Designing a minibinder against a Streptomyces peptide beta-hydroxylase

The target is an aKG-HExxH-type peptide beta-hydroxylase from Streptomyces, possibly a single domain of it.

Target sequence: PRPVGGVLQGAYAHLALADLRARAALLPGLAPTARREALARRDSCLRQVARALAVLLESAELTPAGREFVIAMERHLAGLARPGGPDVTIGTASPVGDVR

Starting binder: FFSEKIVKKLVNMSDKNFLKLFKKWTKDLKKEYPEIYDEMTFEEKNKELSKFIERYLNGEITDADLN

Predicted complex (target, then binder):
């Protein structure tokens, strides 16, 4: 079995978990400490995913479909780092930066 | 990935249990689509995950299935 497949599956699982934690942090009525915890868990998962994706993109082992999957995961990762306040560069959560 | 309804129902799930559920889903998806699993796009797999999670939350997939 190829280690690339295992790395890809682990990255995808943690990205899905990060997505869950990011969205959970936005739930109304969440205590500030619970929100911090959710965001910390999200950030931990995102760091692991980012590291794994970098390994995958440098690998010669990806099929074309595998590479496209990894690229799509990178785009999703970037979106999780931005929506709901993780994006500190612009300070908006909208693609056009027009959120009310 | 997940609708707000699903997020609300999964918010208290531990990381460990989520990863178990994800692993079960992956095995089931590979069994259902063995020839195309590796060719499925990110969007296609995300849709299947959402359907699986809804089945889980509706009680259609039991804890025994997670082993």

All structures and binding effects here are computational predictions, not experimental findings.

Round 1. The binder mutations are E to D at position 4, M to W at position 13 and F to K at position 18. Predicted affinity falls. D4 gains a salt bridge to target R23, but W13 loses the backbone hydrogen bond to target R21. K18 still reaches target L17 and L20 but leaves A16, and its charge probably suits this nonpolar patch poorly.

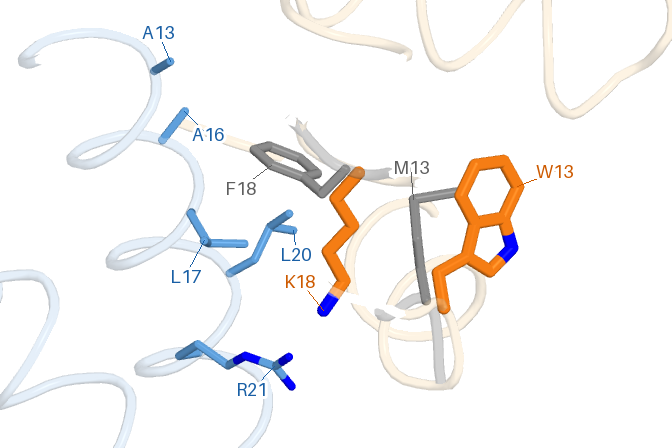
F to K at position 18 and M to W at position 13 near target A16, L17, L20 and R21, with old side chains gray, new ones orange and target residues blue. Throughout, dashed lines are the polar contacts of just the one model drawn; the text goes by what most predictions agree on, which may be fewer bonds.

Round 2. L to I at position 10, Y to Q at position 37 and L to R at position 49 leave predicted affinity about unchanged. I10 rests on target L20 as leucine did. Q37 drops the hydrogen bond to target Q9 while R49 makes one to target Y12, so gains and losses may cancel.

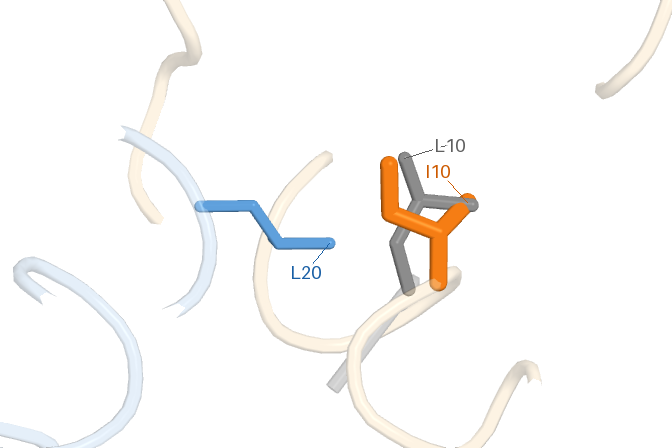
L to I at position 10, beside target L20.

Round 3. With F to Y at position 18 and F to G at position 22, the modelled interaction gets weaker. Y18 keeps the contacts with target A16, L17 and L20. Glycine has no side chain to cover target Y12, A13 and A16 and tends to destabilize helices, making it the likelier cause.

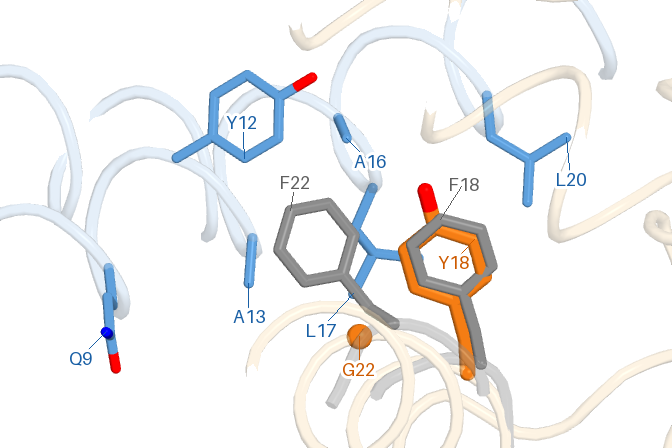
F to Y at position 18 and F to G at position 22, near target Y12, A13, A16, L17 and L20.

Round 4. F to Y at position 18 returns with T to A at position 26, and the calculation shows no clear preference. Y18 now touches target L17 and hydrogen bonds to the backbone of A13, while A26 only grazes target Q9. Tyrosine seems tolerable, which strengthens the case against G22 in round 3.

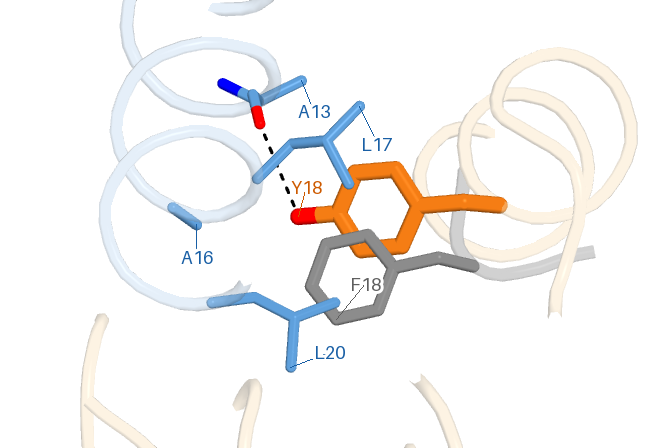
F to Y at position 18, near target A13, A16, L17 and L20.

Round 5. After V to I at position 7 and S to E at position 14, predicted affinity holds steady. The slightly larger I7 meets the same target residues as valine: L20, R23, A24 and L27. Position 14 makes only glancing contact with target R21 either way.

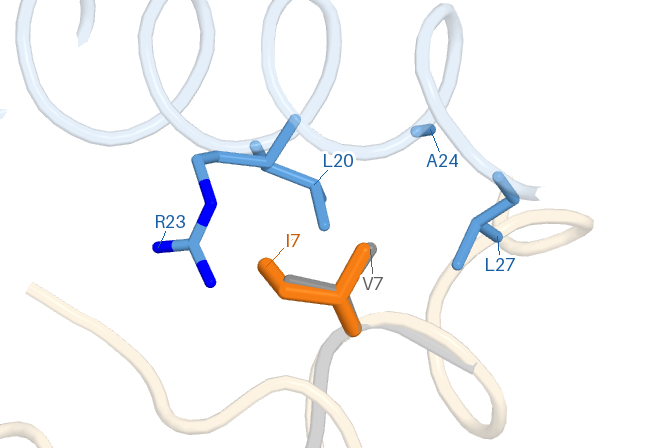
V to I at position 7, near target L20, R23, A24 and L27.

Round 6. The combination of L to H at position 10, F to L at position 18 and K to S at position 45 is disfavored by the calculation. The more polar H10 largely withdraws from target L20, and L18 misses target A16. S45 adds hydrogen bonds to target Y12, apparently too little to offset the thinner nonpolar packing.

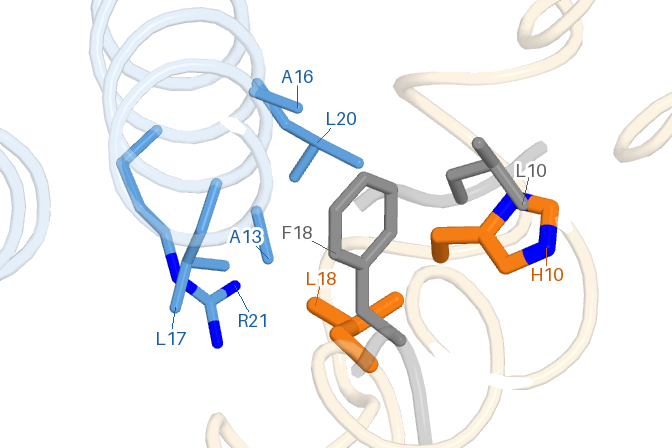
F to L at position 18 and L to H at position 10, near target A16, L17, L20 and R21.

Round 7. V to D at position 7 and M to E at position 13 weaken the modelled interaction. The binder shifts, and neither acid holds a steady contact. Valine's packing around target L20 and L27 is gone, as is the bond from position 13 to target R21. Burying aspartate against leucines would plausibly be costly.

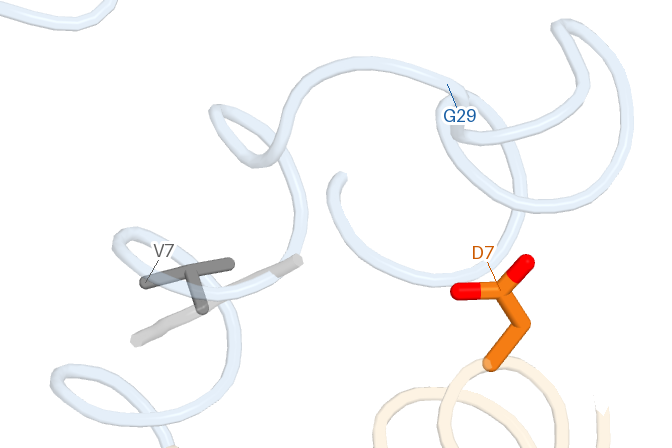
V to D at position 7 near target G29, with the old binder laid onto the new pose.

Round 8. With N to K at position 17, W to Y at position 25 and L to R at position 49, predicted affinity rises, and this becomes the best design so far. The mutated residues' contacts do not explain the gain: K17 has no steady partner, and Y25 and R49 only brush target Y12. Indirect effects may contribute, as binder F2 gains packing against target A16 and D19.

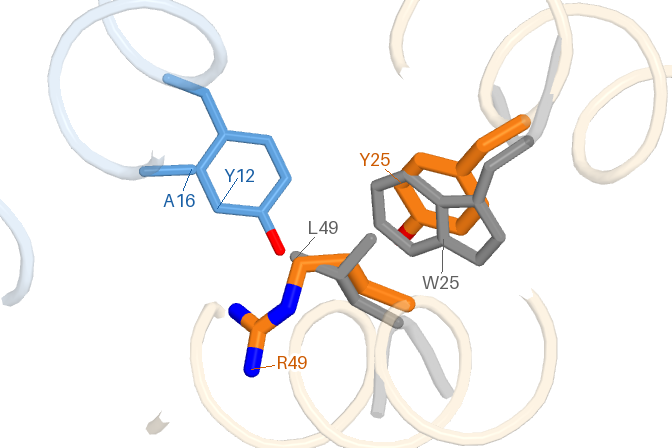
W to Y at position 25 and L to R at position 49, near target Y12 and A16.

Round 9. D to L at position 15, L to M at position 19 and N to F at position 46 are strongly disfavored by the calculation, which finds no reliable binding arrangement. Leucine cannot reproduce the salt bridge from D15 to target R21, nor phenylalanine the side-chain hydrogen bond from N46 to target Y12. Either loss could matter, as could altered packing at position 19.

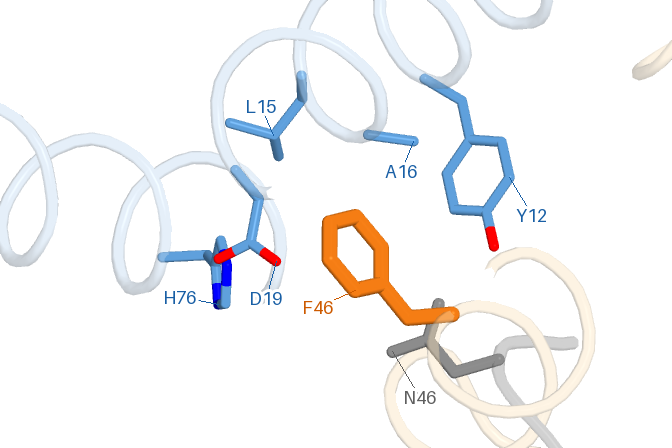
N to F at position 46, near target Y12, L15, A16, D19 and H76.

Round 10. F to M at position 1 and E to Q at position 48 strengthen the modelled interaction, and both are carried forward. F1 lay against target A16, D19 and H76, whereas the flexible M1 lies along target R23. Binder F2 adds a backbone hydrogen bond to R23, and binder R49 settles against A16. Q48 has no steady contact, though removing a negative charge might contribute.

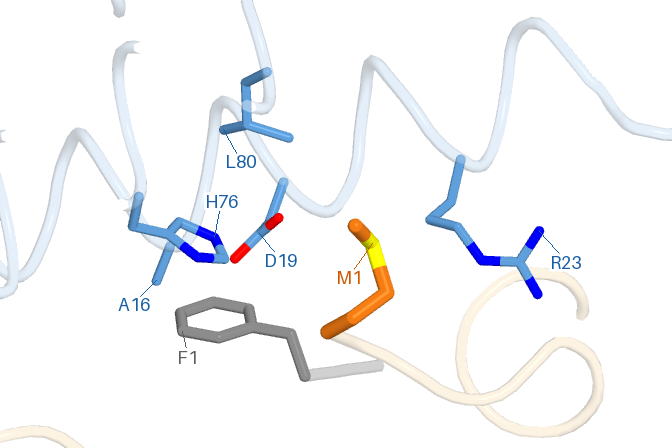
F to M at position 1, near target A16, D19, R23 and H76.

Round 11. Predicted affinity falls with F to A at position 18 and F to Y at position 22, relative to the best design so far. Alanine gives up nearly all packing on target A16, L17 and L20, probably leaving a gap. Y22 keeps target A13 and A16 but trades Y12 for L17.

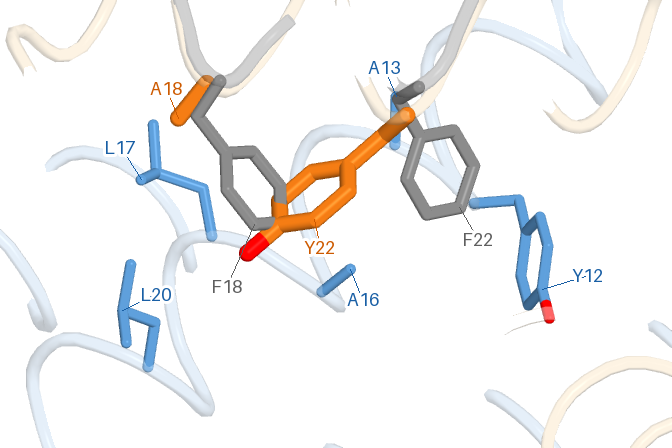
F to Y at position 22 and F to A at position 18, near target Y12, A13, A16, L17 and L20.

Round 12. F to V at position 18 and N to K at position 46 make the modelled interaction much weaker. V18 touches target L17 and L20 but falls short of A16. K46 keeps only the backbone hydrogen bond to target Y12. Since round 11 shrinks position 18 further at less cost, losing asparagine may share the blame.

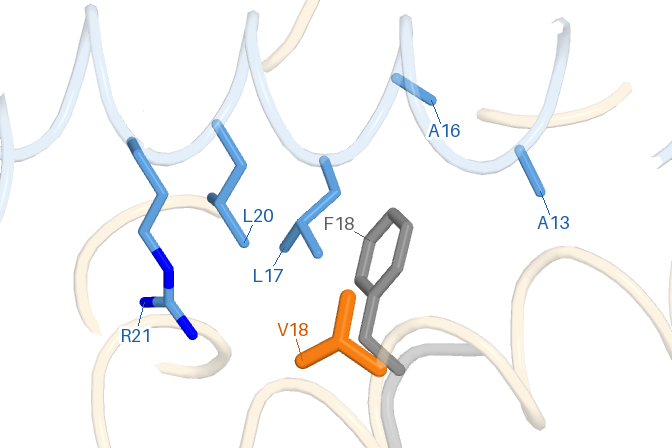
F to V at position 18, near target A16, L17 and L20.

Round 13. On changing Y to I at position 25, T to W at position 41 and K to N at position 45, predicted affinity falls sharply. N45 still touches target Y12 but loses the backbone hydrogen bond to it and the packing on target F69. I25 leaves Y12, and bulky W41 merely grazes F69. Poorer coverage of these two rings is a plausible explanation.

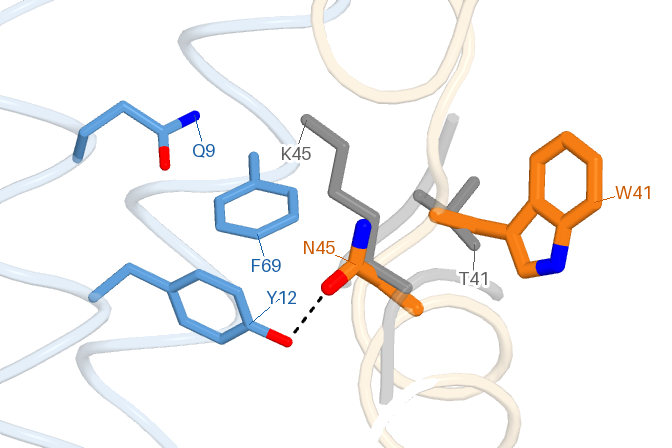
K to N at position 45 and T to W at position 41, near target Q9, Y12 and F69.

Round 14. The calculation strongly disfavors S to D at position 3, V to P at position 7 and E to R at position 39. The binder moves, and none of the new residues engages the target steadily. Valine's contacts vanish, and binder F2 leaves target A16, D19 and L20. Proline lacks a backbone NH and may distort the first helix.

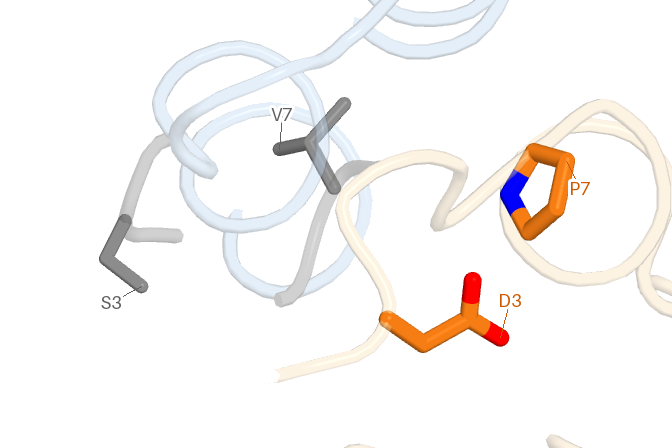
V to P at position 7 and S to D at position 3, with the old binder laid onto the new pose and no target residue close enough to draw.

Round 15. L to F at position 10 and R to H at position 49 make little difference to predicted affinity. F10 still covers target L20, suggesting room for various nonpolar shapes. H49 leaves target A16, while around target Y12 new contacts from binder Y25 and T26 may balance lost backbone hydrogen bonds.

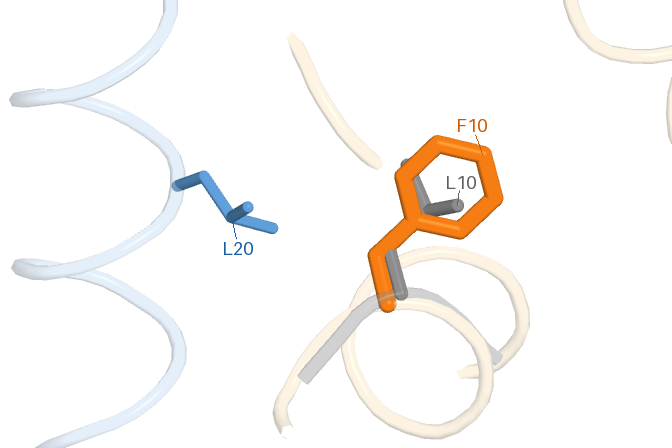
L to F at position 10, beside target L20.

Round 16. With V to E at position 11 and D to K at position 15, predicted affinity falls steeply, and no dependable pose emerges. D15 paired with target R21 and R41, which would be expected to repel lysine. Glutamate also puts a charge where V11 packed against target L27, so both mutations are suspect.

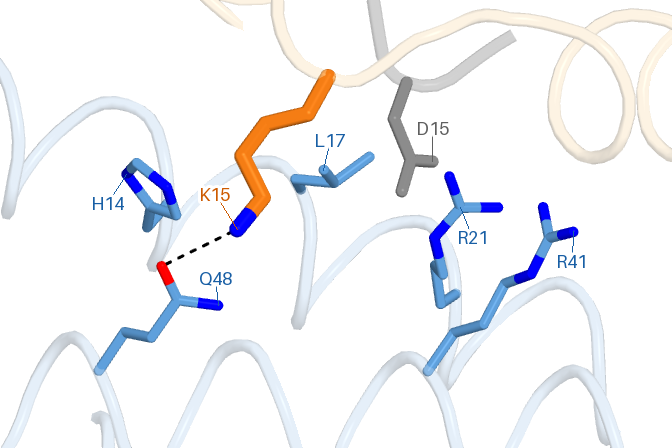
D to K at position 15, near target L17, R21 and R41.

Round 17. M to H at position 1, M to N at position 13 and L to Q at position 19 greatly weaken the modelled interaction. As the binder repositions, H1 loses target R23 and N13 loses target R21. Polar Q19 only skims target A13, H14 and L17, where leucine's greasy side chain presumably fitted better.

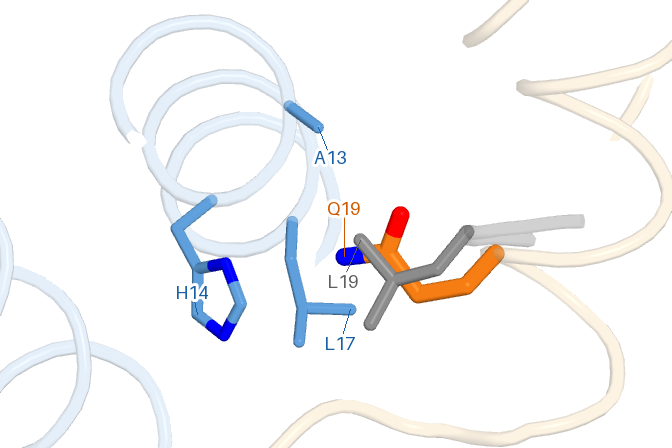
L to Q at position 19, near target A13, H14 and L17.

Round 18. F to Q at position 2 and V to I at position 7 are heavily disfavored by the calculation. The pose changes, and I7 retains only target L27. Q2 loses the ring's packing on target A16, D19 and L20 and the backbone bond to R23. Because I7 is tolerated in round 5, losing F2 is the likelier cause.

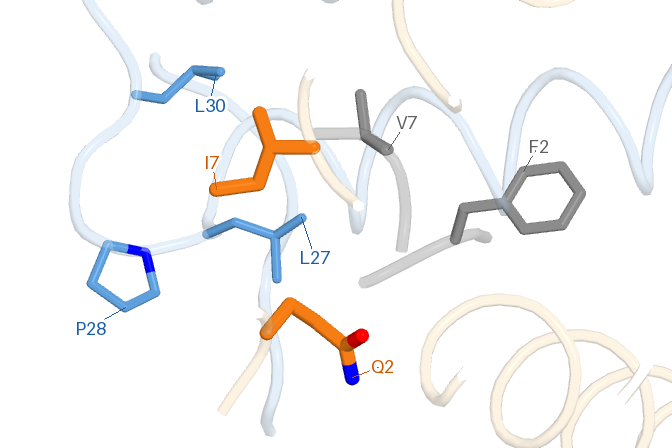
V to I at position 7 and F to Q at position 2 near target L27, P28 and L30, with the old binder laid onto the new pose.

Round 19. Following E to D at position 4, Y to F at position 25 and D to E at position 28, the modelled interaction stays much the same. F25 still just brushes target Y12, and E28 has no steady partner. D4 again pairs with target R23, perhaps too exposed to water to add much.

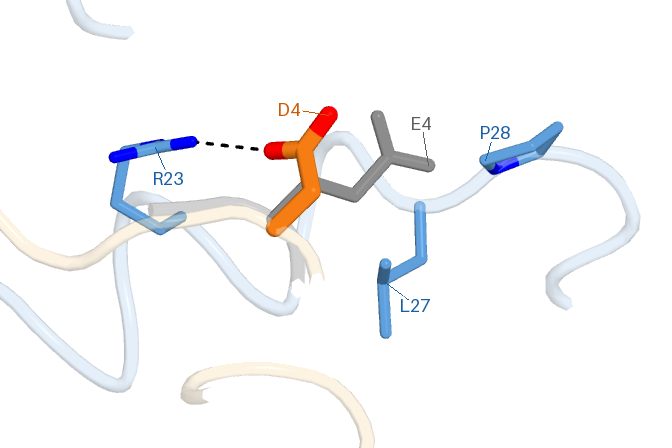
E to D at position 4, near target R23, L27 and P28.

The best design overall comes from round 10 and carries M1, K17, Y25, Q48 and R49. The calculation favors it strongly over the start and models its interface with confidence.

Final binder: MFSEKIVKKLVNMSDKKFLKLFKKYTKDLKKEYPEIYDEMTFEEKNKQRSKFIERYLNGEITDADLN

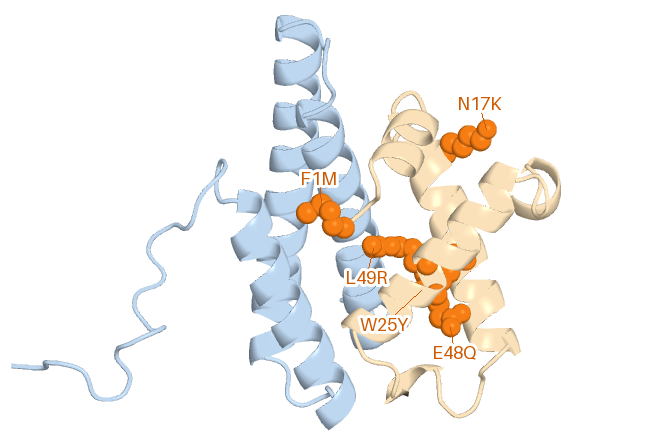
The final complex, with the target pale blue, the binder pale orange and side chains that differ from the start as orange spheres.

Although mutations are only tested in groups, the predictions favor nonpolar coverage of the target helix running from Y12 toward L27. On the binder, that means aromatic rings at positions 2, 18 and 22, valine or isoleucine at 7, and hydrophobic side chains at 10, 11 and 19. Binder F42, never mutated, packs among target Y12, L15, F69, A72, M73 and H76.

The predictions also favor keeping binder D15 opposite target R21 and R41, M13 beside R21, and K45 and N46 against Y12. Designs fare worse in the calculation when they shrink binder positions 18 or 22, put polar groups on the nonpolar face, place proline at 7, or remove or reverse the charge at 15.